# Nanobody mutations at a helix-and-strand site on a DUF3489 domain-containing protein

This site on a DUF3489 domain-containing protein posed a mixed chemical problem: a binder had to cover nonpolar helical surface while accommodating nearby amides, charges and strand backbone.

Target sequence: MPPRNPTQDELLALLDKLPCGGTAQELVTGLACSGTKLKQLLVPLIVAGEVFSEPIRHPATGKPTNVFKRKRND

Starting nanobody: EVQLVESGGGLVQAGDSLRLSCTASGRNLEDFPVAWFRQAPGKEREFVSVIQVDGGITDYADSVRGRFSISADSAKNTVYLQMNSLKPEDTAVYYCAVFELIMDFFDGFFSLKGHWGQGTQVTVSS

A model of the two together, with the target as the first chain:
């Protein structure tokens, strides 16, 4: 199947379903898009303050990784 | 290495319009997200607008949505902020910034680095 071309609204809706956030791989998988497309959607949202990254320890490997979360104003 | 120069600021009256420009050297702005931020006296720097030409993405802070418009002219390597219906609350130093992303999907590394211009003063009198 060719990669989809998801929107920023689809990314935000996916993040709403991930209360602990999602790694870049999880977001690419969930949106069925390329890593390049994820970067295009993600960075303007981070710049705007609507999405942020959070460092965590990966549960399976123990290594540092980043998850992305939708900012909540409440 | 990127250098950014803002221009177009000035003193205007409430209700007036003003267009800011941000011209880059060293990098093509069409390849990177470019944003406007502003900082009023005694306040923290705040997001105003962002454009990512590759991908056709624009966004705005709620306080300026519907009044401000961001655009780009790739041939001039320049991003514009058209500011309409200006209010005294819009008084600030306006900064443009270009953002570089470093992200590695396998080890999860993420870093977003901003390069900032010197700022241009916008003053809106009542």
């Amino acid at each position: 199947m060719p990669p989809r071309n998801p929107t920023q609204d689809e990314l935000l809706a996916l993040l709403d379903k991930l209360p602990c956030g999602g790694t870049a791989q999880e977001l690419v998988t969930g949106l069925a898009c390329s890593g390049t497309k994820l970067k295009q959607l993600l960075v303007p949202l981070i710049v705007a303050g609507e999405v942020f990254s959070e460092p965590i320890r990966h549960p399976a490997t123990g290594k540092p990784t980043n998850v992305f979360k939708r900012k909540r104003n409440d | 290495e990127v250098q950014l120069v803002e221009s177009g600021g000035g003193l205007v009256q409430a209700g007036d319009s003003l267009r800011l420009s941000c011209t880059a050297s060293g990098r093509n702005l069409e390849d990177f997200p470019v944003a406007w931020f502003r900082q009023a006296p005694g306040k923290e720097r705040e997001f105003v607008s962002v454009i990512q030409v590759d991908g056709g993405i624009t966004d705005y802070a709620d306080s300026v949505r519907g009044r401000f418009s961001i655009s780009a002219d790739s041939a001039k390597n320049t991003v514009y902020l058209q500011m309409n219906s200006l209010k005294p609350e819009d008084t600030a130093v306006y900064y443009c910034a270009v953002f570089e992303l470093i992200m590695d999907f396998f080890d999860g590394f993420f870093s977003l680095k901003g390069h900032w211009g010197q700022g241009t003063q916008v003053t809106v009198s009542s």

All structures and binding changes were computed, with none measured experimentally. Each design was made from the current lead, initially the starting nanobody. Numbering is sequential along each chain, and residues belong to the binder unless assigned to the target.

## CDR2 and the strand-facing part of CDR3

Design 1 carried Q52->E/I57->E/L112->I. Q52 had hydrogen-bonded to the backbone of target Q40, I57 had packed against target Q8, L41 and P44, and L112 had been peripheral. Applied to the current lead, these mutations strongly disfavored predicted binding. No reliable pose emerged, possibly because partly burying two carboxylates was costly.

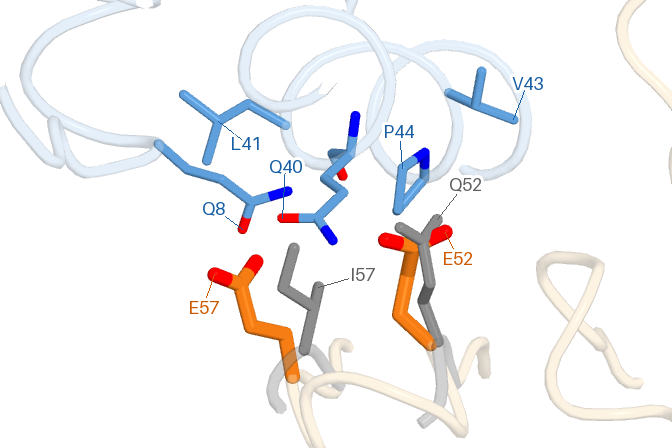
I57->E/Q52->E overlaid on the earlier pose near target Q8, Q40 and P44, with old side chains gray, new ones orange and target residues blue. Only one of the repeated predictions is pictured each time, with dashes for its possible hydrogen bonds; a bond that most other predictions lack is treated as absent in the text.

F110->A removed a ring that contacted target I46, S53, N66 and F68. Under this mutation, predicted affinity hardly moved, and the lead was retained. A110 still touched target N66 and F68, and its backbone hydrogen-bonded to the former, suggesting that the ring was dispensable.

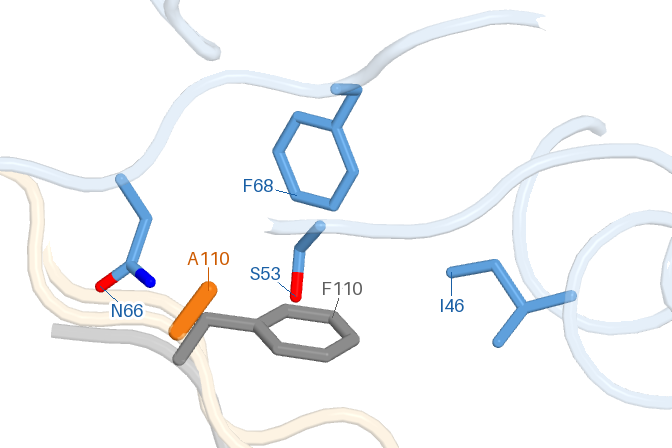
F110->A beside target I46, S53, N66 and F68.

A35->S/D107->Y/L112->A altered marginal contacts: A35 with target V47, D107 with target P64 and T65, and L112 with target V43, I46 and V47. With these mutations, the complex was predicted to be far less stable. The binder could not be confidently placed, which such light contacts did not explain.

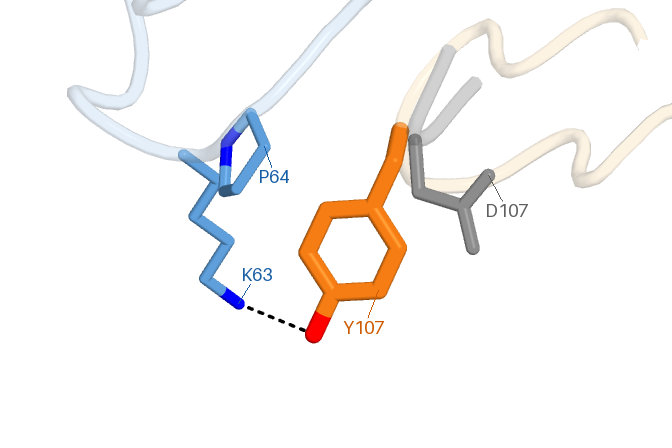
D107->Y beside target K63 and P64.

A35->Y/D107->Q/F110->V changed two of those marginal positions and the ring beside target F68. Computed affinity turned out much lower, with no dependable pose. Since position 110 had tolerated alanine, the other two mutations were plausible causes, though neither was isolated.

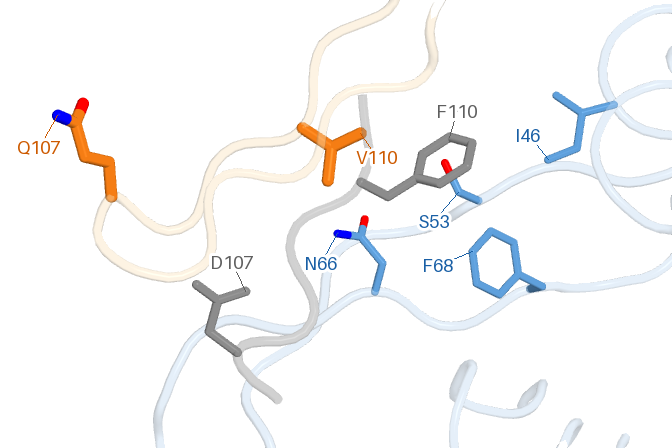
F110->V/D107->Q overlaid on the earlier pose near target I46, S53, N66 and F68.

I57->L moved a branch in the side chain touching target Q8, L41 and P44. This disfavored predicted binding. L57 kept only target L41, and G108 lost its backbone pairing with target N66, suggesting that shape mattered here beyond hydrophobicity.

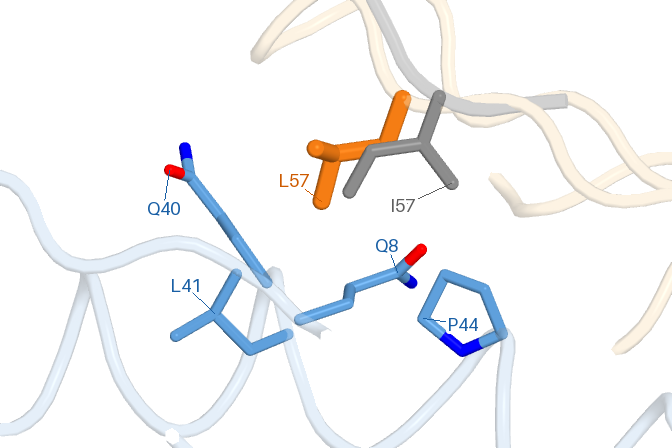
I57->L beside target Q8, L41 and P44.

## The CDR3 tip between helix and strand

Design 6 carried M103->L/F109->R/F110->A. M103 had contacted target A24, K39 and F68, F109 had grazed target N66, and F110 had lain against the strands. Predicted affinity moved upward, and this became the current lead. L103 preserved methionine's contacts, R109 reached target P64, and the A110 backbone bonded to target N66. Because F110->A alone had been neutral, the less flexible leucine or the more polar arginine probably contributed.

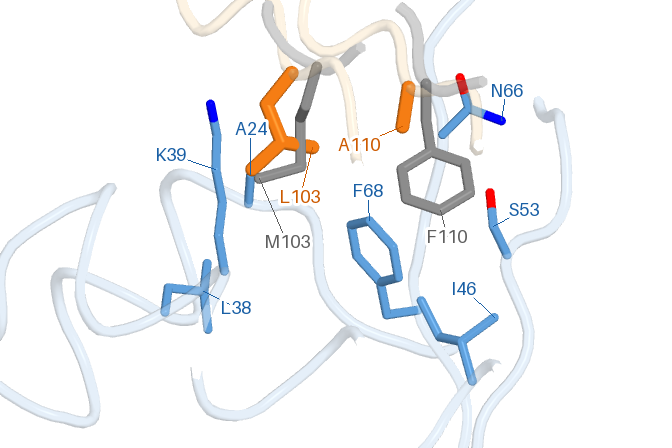
M103->L/F110->A beside target A24, K39, N66 and F68.

I57->M/F105->I/G108->A followed. I57 had touched target Q8 and P44, F105 had covered target A24, V28 and G35, and the G108 backbone had bonded to target T65 and N66. The modelled complex became far less stable. M57 kept its partners, but I105 disengaged and A108 lost the hydrogen bonds, pointing to an unseated CDR3.

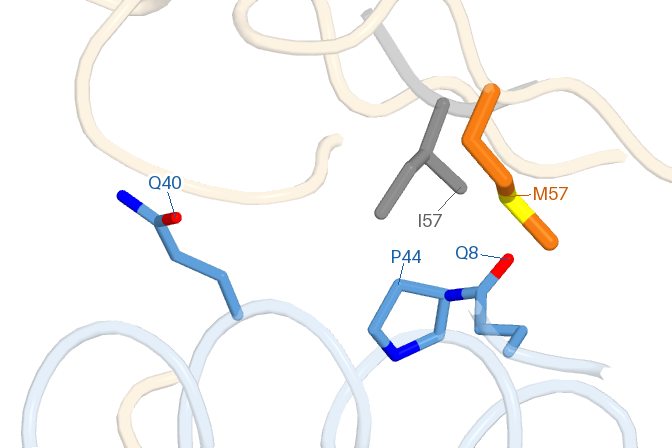
I57->M beside target Q8, Q40 and P44.

G108->N added a side chain where only backbone had engaged target T65 and N66. Predicted affinity turned out higher, and the mutation was carried forward. N108 kept those bonds, packed against target T23 and hydrogen-bonded to the backbone of target Q25, apparently bridging strand and helix.

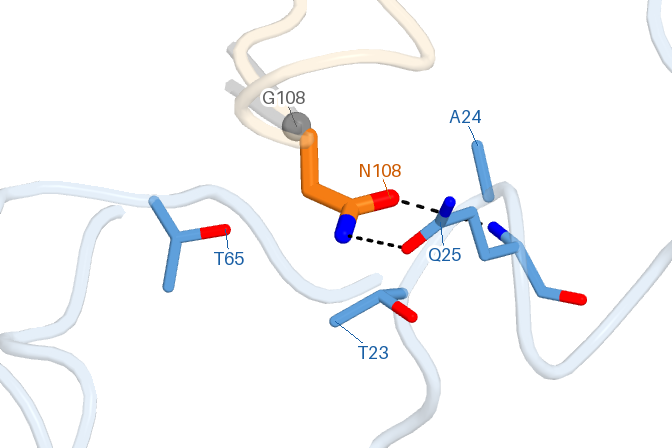
G108->N beside target T23, A24, Q25 and T65.

Design 9 carried P33->N/F105->V/F106->D. P33 had touched target V43, F105 had covered target A24, Q25, V28 and G35, and F106 had lacked a consistent partner. The combination favored predicted binding and became the current lead. N33 added target P44, and the V105 and D106 backbones bonded to target Q25, while D54 released target Q40. Shedding two rings may have let the loop settle closer, although no mutation was isolated.

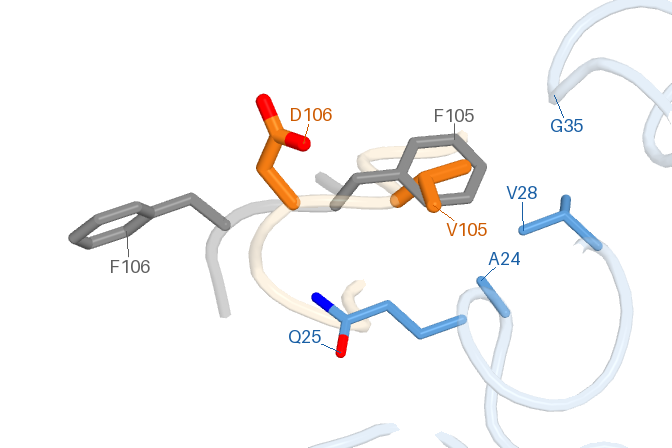
F105->V/F106->D beside target A24, Q25, V28 and G35.

## The nonpolar helix face

N33->K/V50->I/F99->Y changed residues that together covered target V43, P44 and V47. Predicted affinity moved sharply downward. All three still made contact, but K33 lost target P44, Q52 lost its bond to target Q40, and I57 left target Q8. Added bulk may have displaced CDR2.

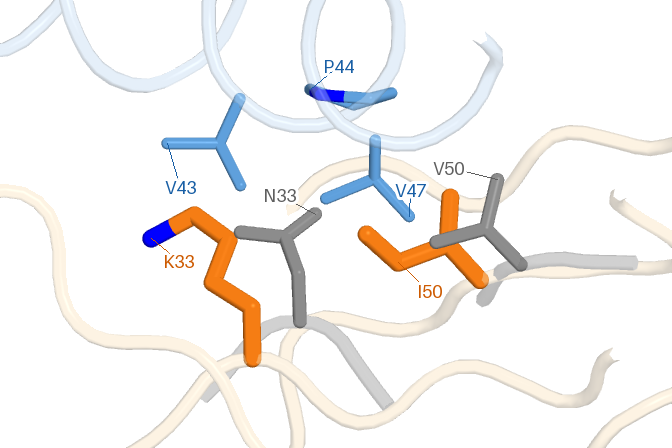
V50->I/N33->K beside target V43, P44 and V47.

D54->L/L101->F/N108->Y replaced the disengaged aspartate, the leucine on target K39, L42 and V43, and the bridging asparagine. The resulting complex was predicted to be much less stable. No credible pose remained, perhaps because rings could not fit at two closely engaged positions.

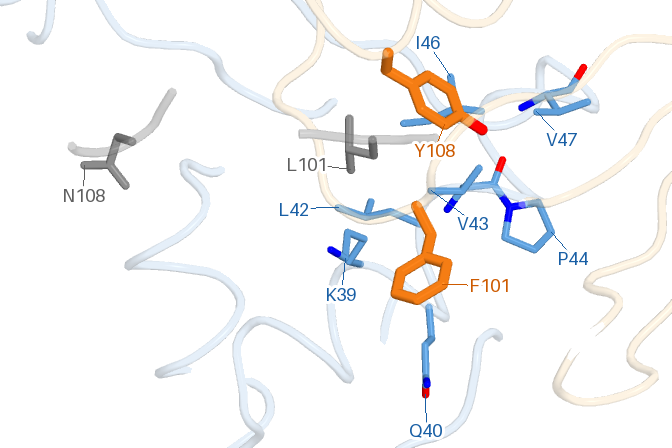
N108->Y/L101->F overlaid on the earlier pose near target K39, L42 and V43.

A35->P/L101->V/L103->V altered the alanine near target V47 and both leucines flanking target K39. Computed affinity turned out far lower, and the binding geometry was unresolved. Valines may have been too short, or proline may have distorted the nanobody backbone.

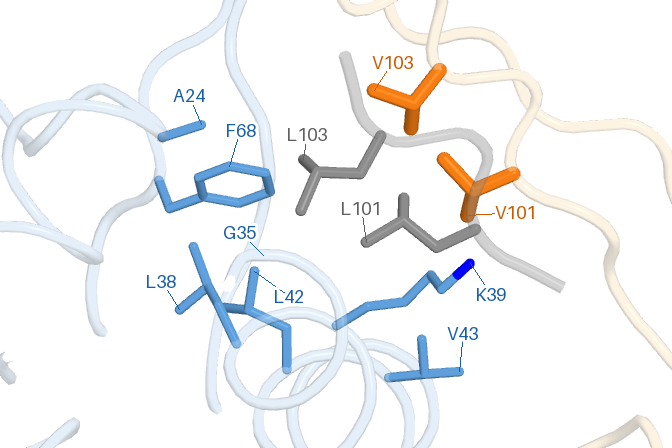
L101->V/L103->V overlaid on the earlier pose near target L38, K39, L42 and F68.

Design 13 carried L101->K/V105->A/L112->H. L101 had rested on target K39, L42 and V43, V105 had met target A24, Q25 and V28, and L112 had brushed target V43 and I46. These mutations strongly disfavored predicted binding. The binder adopted another pose, with none of the three in sustained contact. Lysine plausibly suited neither the nonpolar patch nor the charge of target K39.

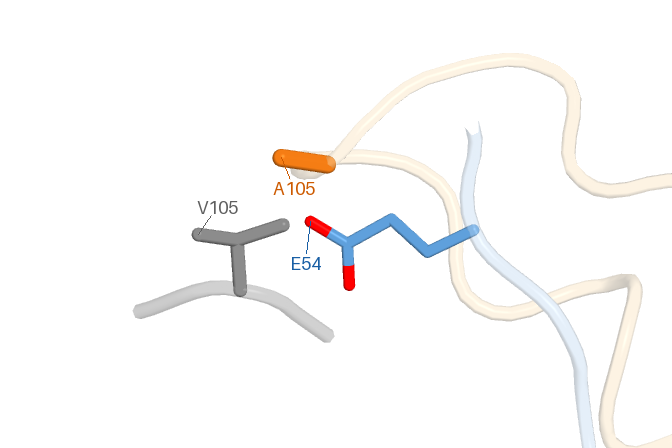
V105->A near target E54, with the old binder overlaid on the new pose.

D59->W/L103->Y/D106->Y introduced three aromatics. D59 had faced the like-charged target E50, L103 had contacted target A24, L38, K39 and F68, and the D106 backbone had bonded to target Q25. Predicted affinity moved downward. In a shifted pose, W59 covered target Q8, L12, L45, A48 and E50, and Y106 met target A24, Q25 and G35, but Y103 disengaged. The new packing apparently could not offset the losses.

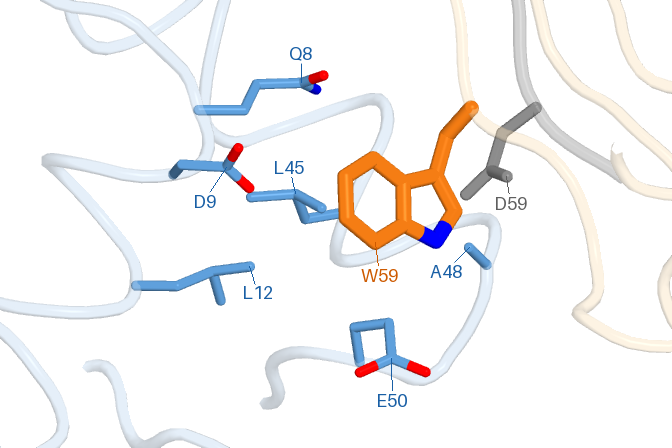
D59->W beside target Q8, L12, L45, A48 and E50.

F99->W enlarged the ring on target V47. With tryptophan, the complex was predicted to be less stable. W99 touched the same residue, so the contacts left the decline unexplained.

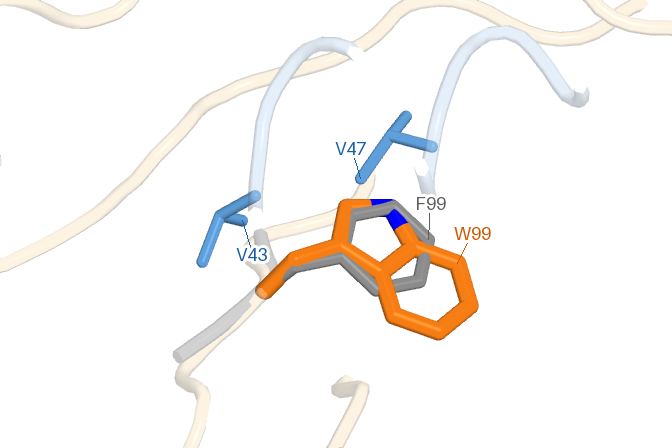
F99->W beside target V43 and V47.

## The polar margins

N33->D/N108->D/R109->Y changed the amide on target V43 and P44, the bridging amide, and an arginine bonded to the backbone of target P64. Predicted affinity turned out lower. Both aspartates preserved their contacts, whereas Y109 lost target P64. That loss or the cost of desolvating new charges may have been responsible.

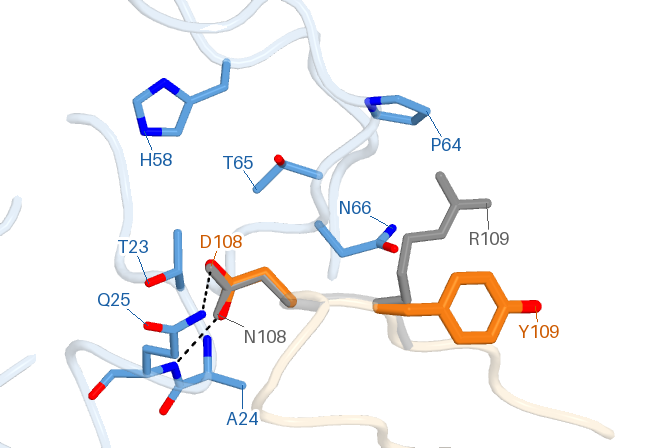
N108->D/R109->Y beside target T23, Q25, P64 and N66.

D54->N neutralized a residue with no persistent target contact. It was predicted to be essentially binding-neutral and was not adopted. N54 also stayed disengaged, consistent with a minor role.

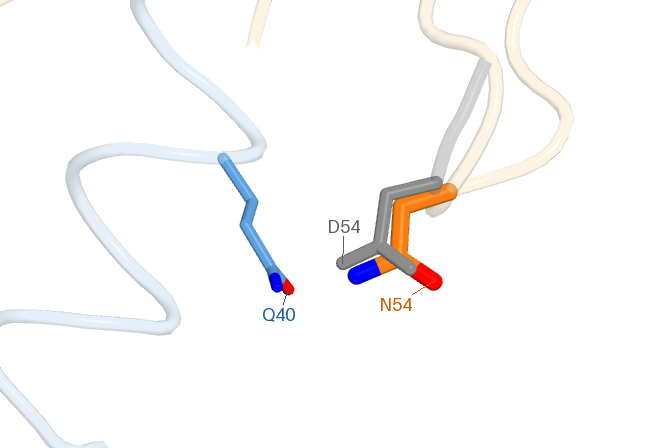
D54->N beside target Q40.

## The whole interface

Design 9 was best overall, with predicted binding far better than the starting nanobody's. It carried P33->N/M103->L/F105->V/F106->D/G108->N/F109->R/F110->A.

Final sequence: EVQLVESGGGLVQAGDSLRLSCTASGRNLEDFNVAWFRQAPGKEREFVSVIQVDGGITDYADSVRGRFSISADSAKNTVYLQMNSLKPEDTAVYYCAVFELILDVDDNRASLKGHWGQGTQVTVSS

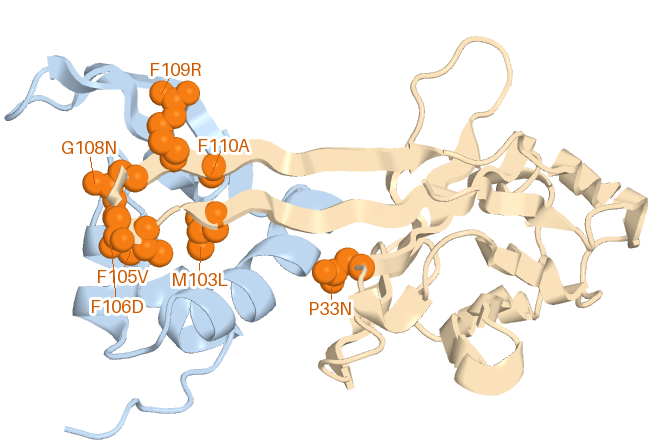
The final complex, with the target pale blue, the binder pale orange and mutated side chains as orange spheres.

The predictions favored close-fitting nonpolar coverage of target P44 and V47 by F37, F47, V50, I57 and F99, with Q52 bonding to the helix backbone. They also favored leucines at 101 and 103 around target K39. At the CDR3 tip, asparagine at 108 was the only individually demonstrated predicted gain. Compact V105, polar N33 and D106, and R109 were favored within combinations, while position 110 needed no ring. Hydrogen bonds to target Q25, P64 and N66 appeared to secure this loop.

The predictions disfavored leucine at 57 and tryptophan at 99. With less certain attribution, they argued against acids at 52 and 57, replacing either leucine at 101 or 103, and mutating A35 or L112 despite their sparse target contacts.